Mutating a nanobody against a Rhizobium VapC toxin

The target is a type II toxin-antitoxin system VapC family toxin from an unclassified Rhizobium: MFLLDTNVLSELRKIKINKADQRVVDFIDAVDAEELCISAITIFEIEMGILKIDKQRPDEAAMLSEWMSHDILPFFDTRILALDHRSAKIFAHLMHPRTRPYRDAMIAATAMAHGCTIVTRNIRDFQDLPLPLIDPWLPR

The starting nanobody, numbered sequentially along its chain: QVQLQESGGGLVQAGGSLRLSCAASGSIADVDYPTWYRQAPGKQREWVATMLSDDYTIYASSVEGRFTLSRDNAKNTVYLQMNSLKPEDTAVYYCNLIRGGRNYWGQGTQVTVSS

Here is the predicted structure of the unmutated complex.
């Protein structure tokens, strides 16, 4: 199972306009769709992004809302992984005694609870955590 | 700075047991997240177990109930006790420690489980 970070999803949205990085496209094409998941925190981040631009760029906000409702939610469906009681307990053990960003720790705890590899451009955000990482922008 | 050496691998019959050791060249009292991974030929490296704290260890579902991760700070050593071994457990086993935000890896020890 591969847990896709928000920056990977943002890149994949560009496929329809042929502007996605080919290395990211090649990674996704090599993986079965059933092996791809996201965190519920990623849904939070996308929705927050939409809310932040709604007044100033309402056409862009509407396009992102359409992408959320017609692409993200239907594609991932049961593979949108919650922060549940198991991952919440792991999350607590990542946050103590060490201090770290809640966002990174919640995503990492979700990945650990499901045995996922995190796929992200921001490897450095997760390098001090005991889980497998892939940067799909790196050359083979 | 910290060098890791795995040992205790070998050939064992199915249903048997092995204890892997991961010896560190220095103190492990302040390391984070002692972890074991494994890699079978032609497969991706697979997570096996992580000690999140002294009293909380998580395991892959494929090994839970059969494997036990522990450590001995006086000996600077991390252990993986492997019971009820299956042919599917055949792999090279790697130890990983994090200290000061840096990952340290051993070179691996081969475990072969025959039917």
């Amino acid at each position: 199972m591969f847990l896709l970070d928000t920056n990977v999803l943002s890149e994949l949205r560009k496929i329809k306009i042929n502007k996605a990085d080919q290395r990211v496209v090649d990674f996704i094409d090599a993986v079965d769709a059933e092996e791809l998941c996201i965190s519920a925190i990623t849904i939070f981040e996308i929705e927050m992004g939409i809310l932040k631009i709604d007044k100033q760029r309402p056409d862009e906000a509407a396009m992102l809302s359409e992408w959320m409702s017609h692409d993200i939610l239907p594609f991932f469906d049961t593979r949108i992984l919650a922060l549940d009681h198991r991952s919440a307990k792991i999350f607590a053990h990542l946050m103590h005694p060490r201090t770290r960003p809640y966002r990174d720790a919640m995503i990492a705890a979700t990945a650990m609870a499901h045995g996922c590899t995190i796929v992200t451009r921001n490897i450095r955000d997760f390098q001090d955590l005991p889980l497998p990482l892939i940067d799909p922008w790196l050359p083979r | 700075q910290v060098q890791l050496q795995e040992s205790g691998g070998g050939l064992v019959q199915a249903g048997g047991s092995l204890r892997l050791s991961c010896a560190a060249s220095g103190s492990i009292a302040d390391v984070d997240y002692p972890t074991w991974y494994r890699q079978a030929p032609g497969k991706q490296r697979e997570w096996v177990a992580t000690m999140l704290s002294d009293d909380y260890t998580i395991y892959a579902s494929s090994v839970e109930g059969r494997f036990t991760l522990s450590r001995d700070n006086a000996k600077n050593t991390v252990y993986l006790q492997m019971n009820s071994l299956k042919p599917e457990d055949t792999a090279v086993y790697y130890c990983n420690l994090i200290r000061g935000g840096r990952n340290y890896w051993g070179q691996g020890t081969q475990v072969t489980v025959s039917s």

All structures and binding changes here are computed predictions, with nothing measured in the lab.

The first mutant is D32L+Y33H, in CDR1. The binder's Asp32 grazes the target's Arg98, while Tyr33 rests on Leu94 and Pro130 and hydrogen-bonds to Arg100. As a variant of the starting design, it is predicted to be a far weaker binder. Leu32 picks up the target's Pro97, but His33 holds only Pro130. Losing both an acid and a hydrogen bond near the target's arginines may be the cost.

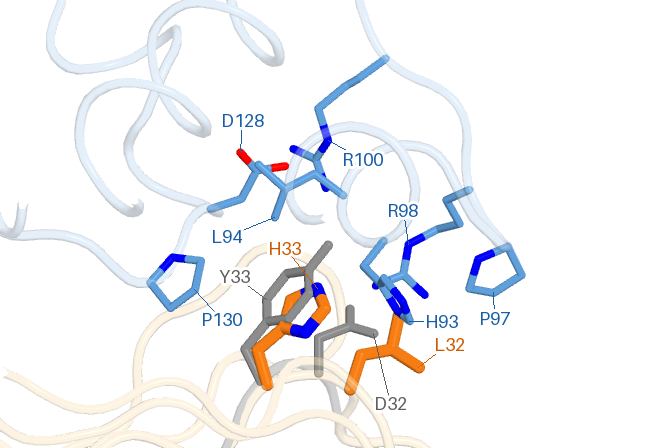
Y33H and D32L near the target's Leu94, Pro97, Arg98, Arg100 and Pro130, with old side chains gray, new ones orange and target residues blue. The close-ups each come from a single predicted structure, whose polar contacts are dashed; only those that persist from model to model count as bonds in the text.

L52I+Y56F alters CDR2, where Leu52 and Tyr56 lie against the target's helical Ile90 and His93, with the tyrosine also touching Lys89. Predicted binding goes down. Both replacements keep those partners, and Ile52 adds the target's Met112, so the contacts do not explain the drop.

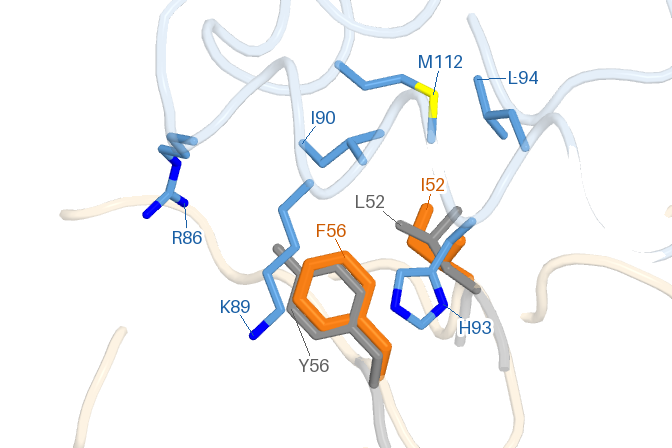
L52I and Y56F beside the target's Lys89, Ile90, His93 and Met112.

I98W+G101L changes CDR3. The binder's Ile98 sits on Asp128 and Leu129 in a target loop, and Gly101 skims Arg98, Gln127 and Asp128. Predicted affinity turns out much lower, and the model cannot place the binder reliably. Two larger side chains may crowd this loop, though there is no trustworthy structure to check.

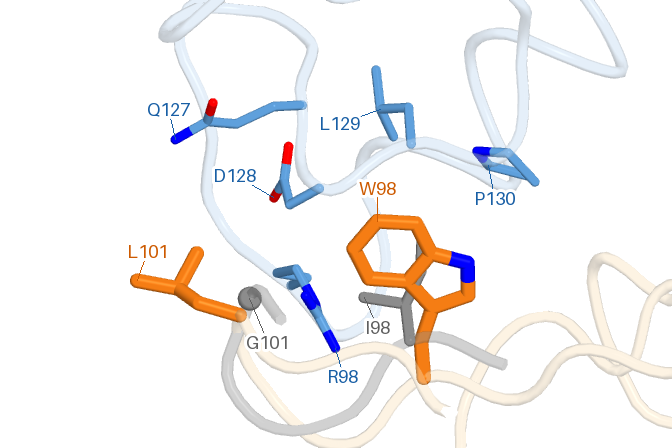
I98W and G101L with the target's Arg98, Gln127, Asp128 and Leu129.

Y33F+R102T removes the hydroxyl from Tyr33, which contacts the target's Leu94, Arg100 and Pro130, and replaces CDR3's Arg102, which has no lasting partner. The change increases the binder's predicted affinity, making this the running best. Phe33 gives up the Arg100 hydrogen bond but nestles among Leu94, Pro97 and Pro130, a nonpolar patch that plausibly suits a plain ring. Thr102 also has no steady partner, yet dropping a positive charge could contribute.

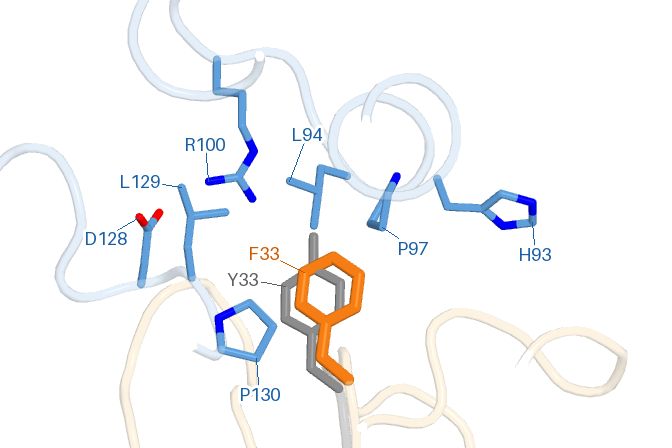
Y33F among the target's Leu94, Pro97, Arg100 and Pro130.

F33L+Y56E replaces two aromatic residues: Phe33, on the target's Leu94, Pro97 and Pro130, and Tyr56, on Lys89, Ile90 and His93. This variant of the running best is a much weaker binder in the model, and its placement is uncertain. Glutamate might be a poor cover for the greasy Ile90, but the two mutations cannot be separated here.

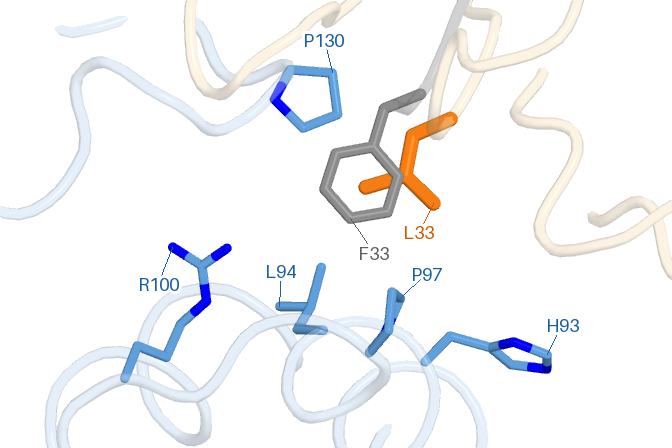
F33L near the target's Leu94, Pro97 and Pro130.

L52N+D54E returns to CDR2, where Leu52 leans on the target's Ile90 and His93 and Asp54 makes no consistent contact. Computed binding goes up, and this becomes the running best. The binder shifts on the target. Asn52 hydrogen-bonds to the backbone of the target's His96, while Glu54 hydrogen-bonds to the same histidine and rests on Pro97. An amide and a longer acid seem well suited to this loop's polar groups. The framework joins in, with the binder's Tyr37 bonding to the backbone of Pro130 and Gln44 touching Met1.

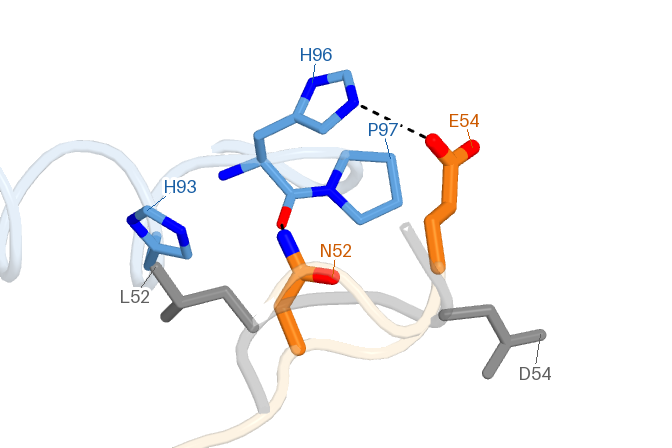
L52N and D54E by the target's His93, His96 and Pro97, with the old binder laid onto the new pose.

S53D+I98R puts charges at CDR2's Ser53, which brushes the target's Pro97, and CDR3's Ile98, on Asp128 and Leu129. Modelled affinity turns out far lower. Asp53 forms a salt bridge with the target's Arg98, and the binder's new arginine bonds to the backbone of Gln127 and Asp128. However, it leaves Leu129, and the binder's Asn103 loses backbone hydrogen bonds to Gln127 and Leu129. The new polar contacts probably do not repay the disturbance to CDR3.

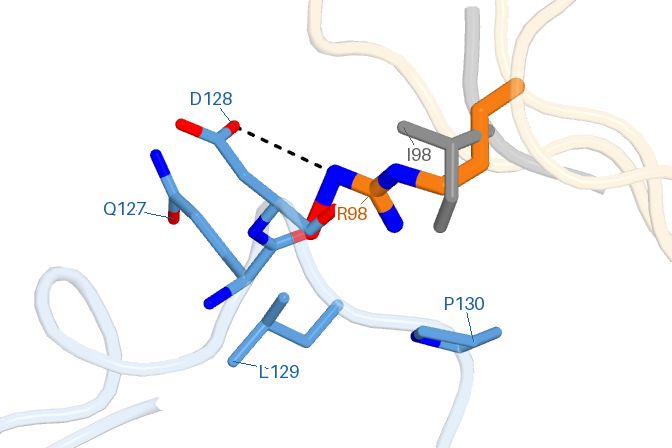
I98R against the target's Gln127, Asp128, Leu129 and Pro130.

In the shifted pose, the binder's Tyr56 lies on the target's His96, and Ile58 covers Lys89, Ile90 and His93. Y56T+I58Y changes both, and sharply decreases predicted affinity. Tyr58 keeps the same helix partners, but Thr56 only grazes His93, and the binder's Thr57 loses its backbone hydrogen bond to that residue. A smaller residue at 56 and a bulkier one at 58 may unseat this stretch of CDR2.

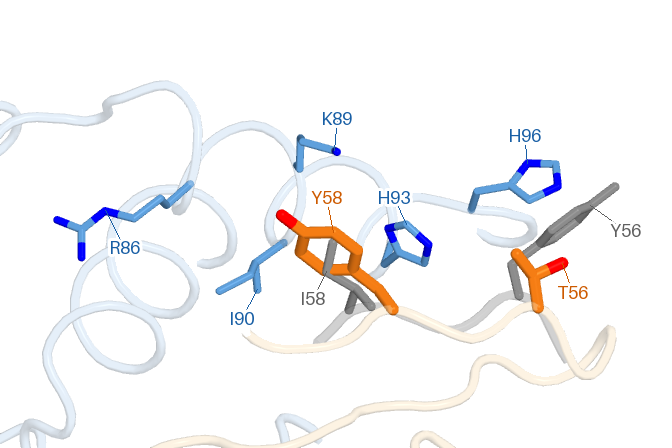
I58Y and Y56T along the target's Lys89, Ile90, His93 and His96.

Y56V+I98H takes the binder's Tyr56 from its place on His96 and Ile98 from Asp128 and Leu129. The result is expected to be a far weaker binder than the running best. Val56 hardly reaches the target. His98 bonds to the backbone of Gln127 and Asp128 but leaves Leu129, and the binder's Asn103 loses its backbone pairing with Gln127. The echo of arginine at 98 suggests that a polar side chain there displaces useful contacts.

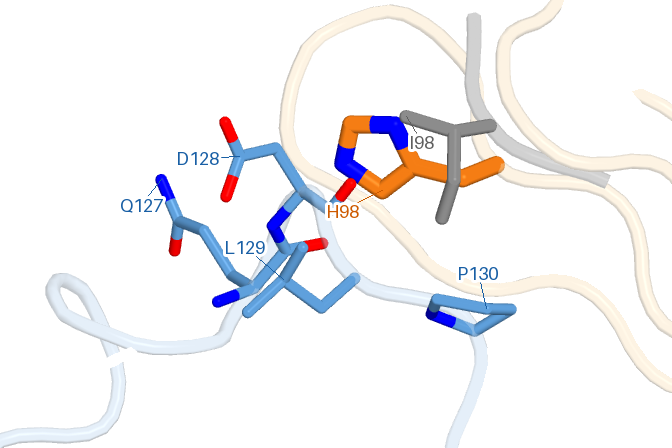
I98H beside the target's Gln127, Asp128 and Leu129.

N52E+G101N replaces the binder's Asn52, bonded to the backbone of His96, and Gly101, just within reach of Gln127 and Asp128. Predicted binding falls steeply, and no dependable pose emerges. Glutamate cannot donate a hydrogen bond as asparagine can, and a side chain at 101 may strain the CDR3 turn. Either could be responsible.

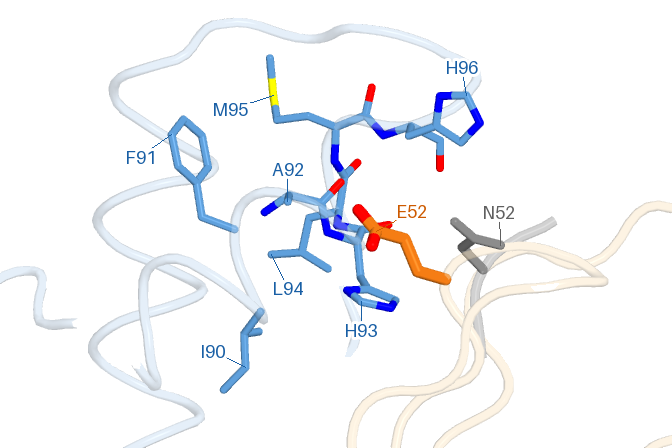
N52E near the target's His93 and His96, with the variant laid onto the earlier design's pose.

I98W+N103R changes Ile98, on the target's Asp128 and Leu129, and Asn103, which hydrogen-bonds to the backbone of Gln127 and Leu129. Computed affinity turns out much lower. Trp98 spreads over Asp128, Leu129 and Pro130 and bonds to the Gln127 backbone, while Arg103 bonds to the backbone of Leu131 in place of its former partners. The binder's Asn96 comes off Pro130, and Trp105 off Leu131 and Pro132, so the added bulk may pry neighbors from the target.

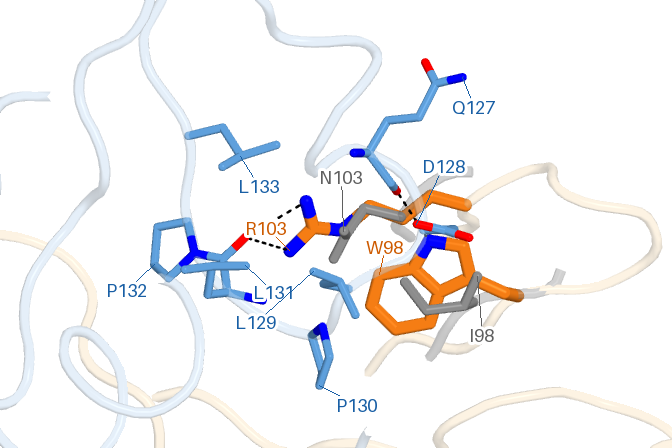
I98W and N103R along the target's loop from Gln127 to Leu133.

F33L+P34M alters CDR1, where Phe33 now touches the target's Leu94, Arg100 and Pro130, and Pro34 has no steady partner. The pair increases predicted affinity and becomes the running best. Leu33 keeps only Pro130, and Met34 makes no lasting contact, but the binder's Asp32 now rests on the target's Arg98 and forms a salt bridge with Arg100. A smaller neighbor or a backbone freed of proline may let the acid settle there. F33L also appeared in the failed pairing with Y56E, so its effect seems to depend on its partner or the pose.

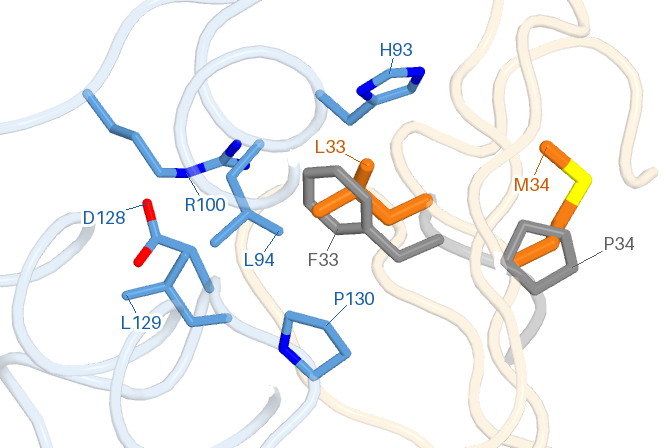
F33L and P34M near the target's Leu94, Arg100 and Pro130.

Y56L+I98P replaces Tyr56, now only skimming the target's His93, and Ile98, which covers Asp128, Leu129 and Pro130. This variant is modelled as a much weaker binder. Leu56 makes only glancing contacts and Pro98 keeps isoleucine's partners, but the binder's Asn103 loses its backbone pairing with Gln127, and Arg45 leaves Pro132. Proline restricts the backbone and has no amide hydrogen, so it may distort CDR3.

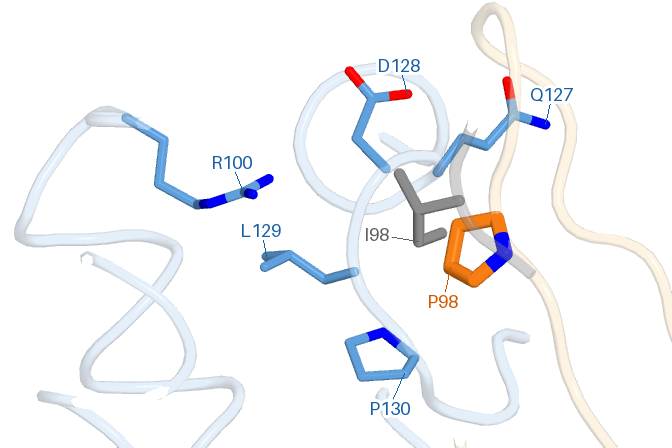
I98P with the target's Gln127, Asp128, Leu129 and Pro130.

G101L+N103L puts leucines at Gly101, which grazes the target's Gln127 and Asp128, and Asn103, bonded to the backbone of Gln127 and Leu129. Expected binding drops a long way. Leu101 touches Asp128, but Leu103 makes no hydrogen bonds, and the binder's Asp32 loses its hold on Arg98 and Arg100. Greasy side chains are probably a poor match for an acid and exposed backbone groups.

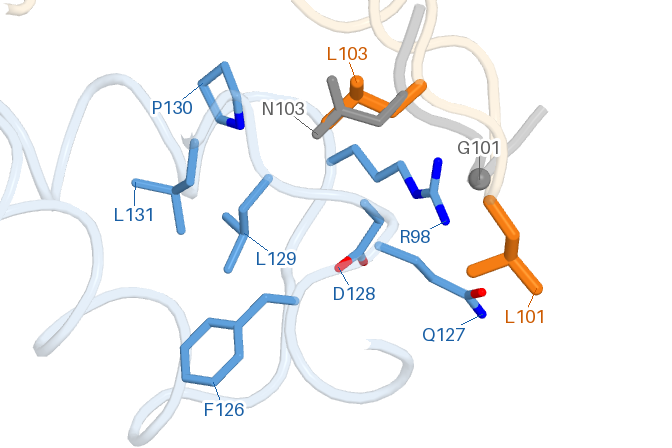
N103L and G101L near the target's Arg98, Gln127, Asp128 and Leu129.

R99Y+G100R changes the binder's Arg99 and Gly100, two CDR3 residues without steady target contacts. Predicted affinity turns out about the same, and the running best stays. Neither replacement finds a partner, which suggests that these positions face away from the interface.

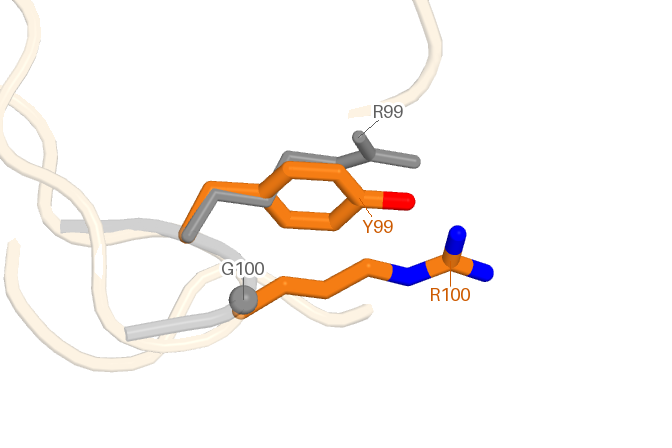
R99Y and G100R, with no target residue close enough to be drawn.

I58T+I98H replaces two isoleucines, one on the target's Lys89, Ile90 and His93, the other on Asp128, Leu129 and Pro130. The change decreases the binder's computed affinity. Thr58 retains only His93, and His98 hydrogen-bonds to Asp128 while leaving Leu129 and Pro130. Both sites give up hydrophobic packing, the likely cost.

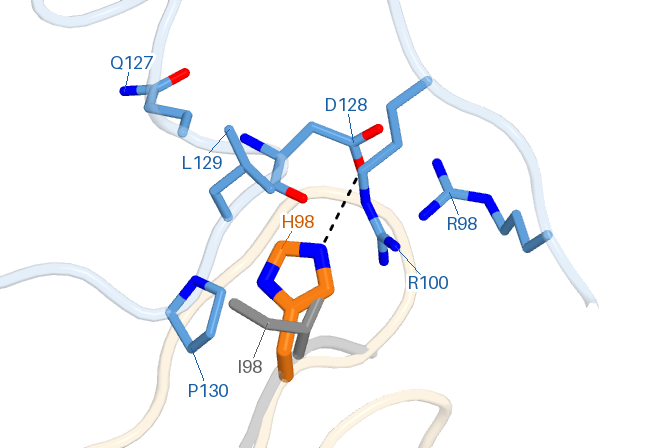
I98H beside the target's Asp128, Leu129 and Pro130.

The overall best carries Y33L+P34M+L52N+D54E+R102T. It is predicted to bind far better than the start, with a confidently modelled interface: QVQLQESGGGLVQAGGSLRLSCAASGSIADVDLMTWYRQAPGKQREWVATMNSEDYTIYASSVEGRFTLSRDNAKNTVYLQMNSLKPEDTAVYYCNLIRGGTNYWGQGTQVTVSS

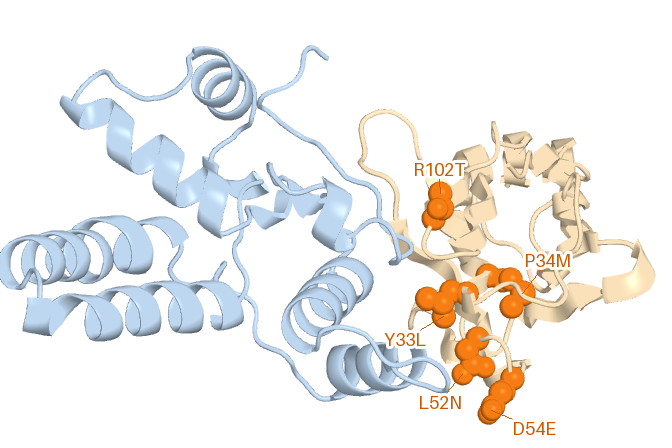
The whole final complex, with the target pale blue, the binder pale orange and side chains that differ from the start as orange spheres.

The predictions favor a binder that embraces the target's loop from Gln127 to Pro132. The binder's Leu33, Thr35, Tyr37 and Asn96 gather around Pro130, while framework Arg45 and Trp105 meet Pro132. Position 98 does best with a medium hydrophobic side chain, isoleucine, over Leu129, and position 103 with asparagine, which hydrogen-bonds to the target's backbone.

Elsewhere they favor hydrophobic cover for the target's Ile90, from the binder's Ile58 and Trp47, and polar partners for His96, from Asn52 and Glu54. An acid at binder position 32 pairs with the target's Arg98 and Arg100, and framework Gln44 reaches Phe2 and Thr117.

They disfavor charged, aromatic or proline replacements at binder position 98, side chains at Gly101, and swaps of Ile58 or Asn103. Every mutant lacking Tyr56 also fares worse, although that residue hardly touches the final target surface. Since mutations always came in pairs, these preferences are inferences, best supported where several mutants agree. New hydrogen bonds or salt bridges tend not to help the predictions when they come at the expense of existing packing and backbone pairing along the target's Gln127 to Pro132 loop.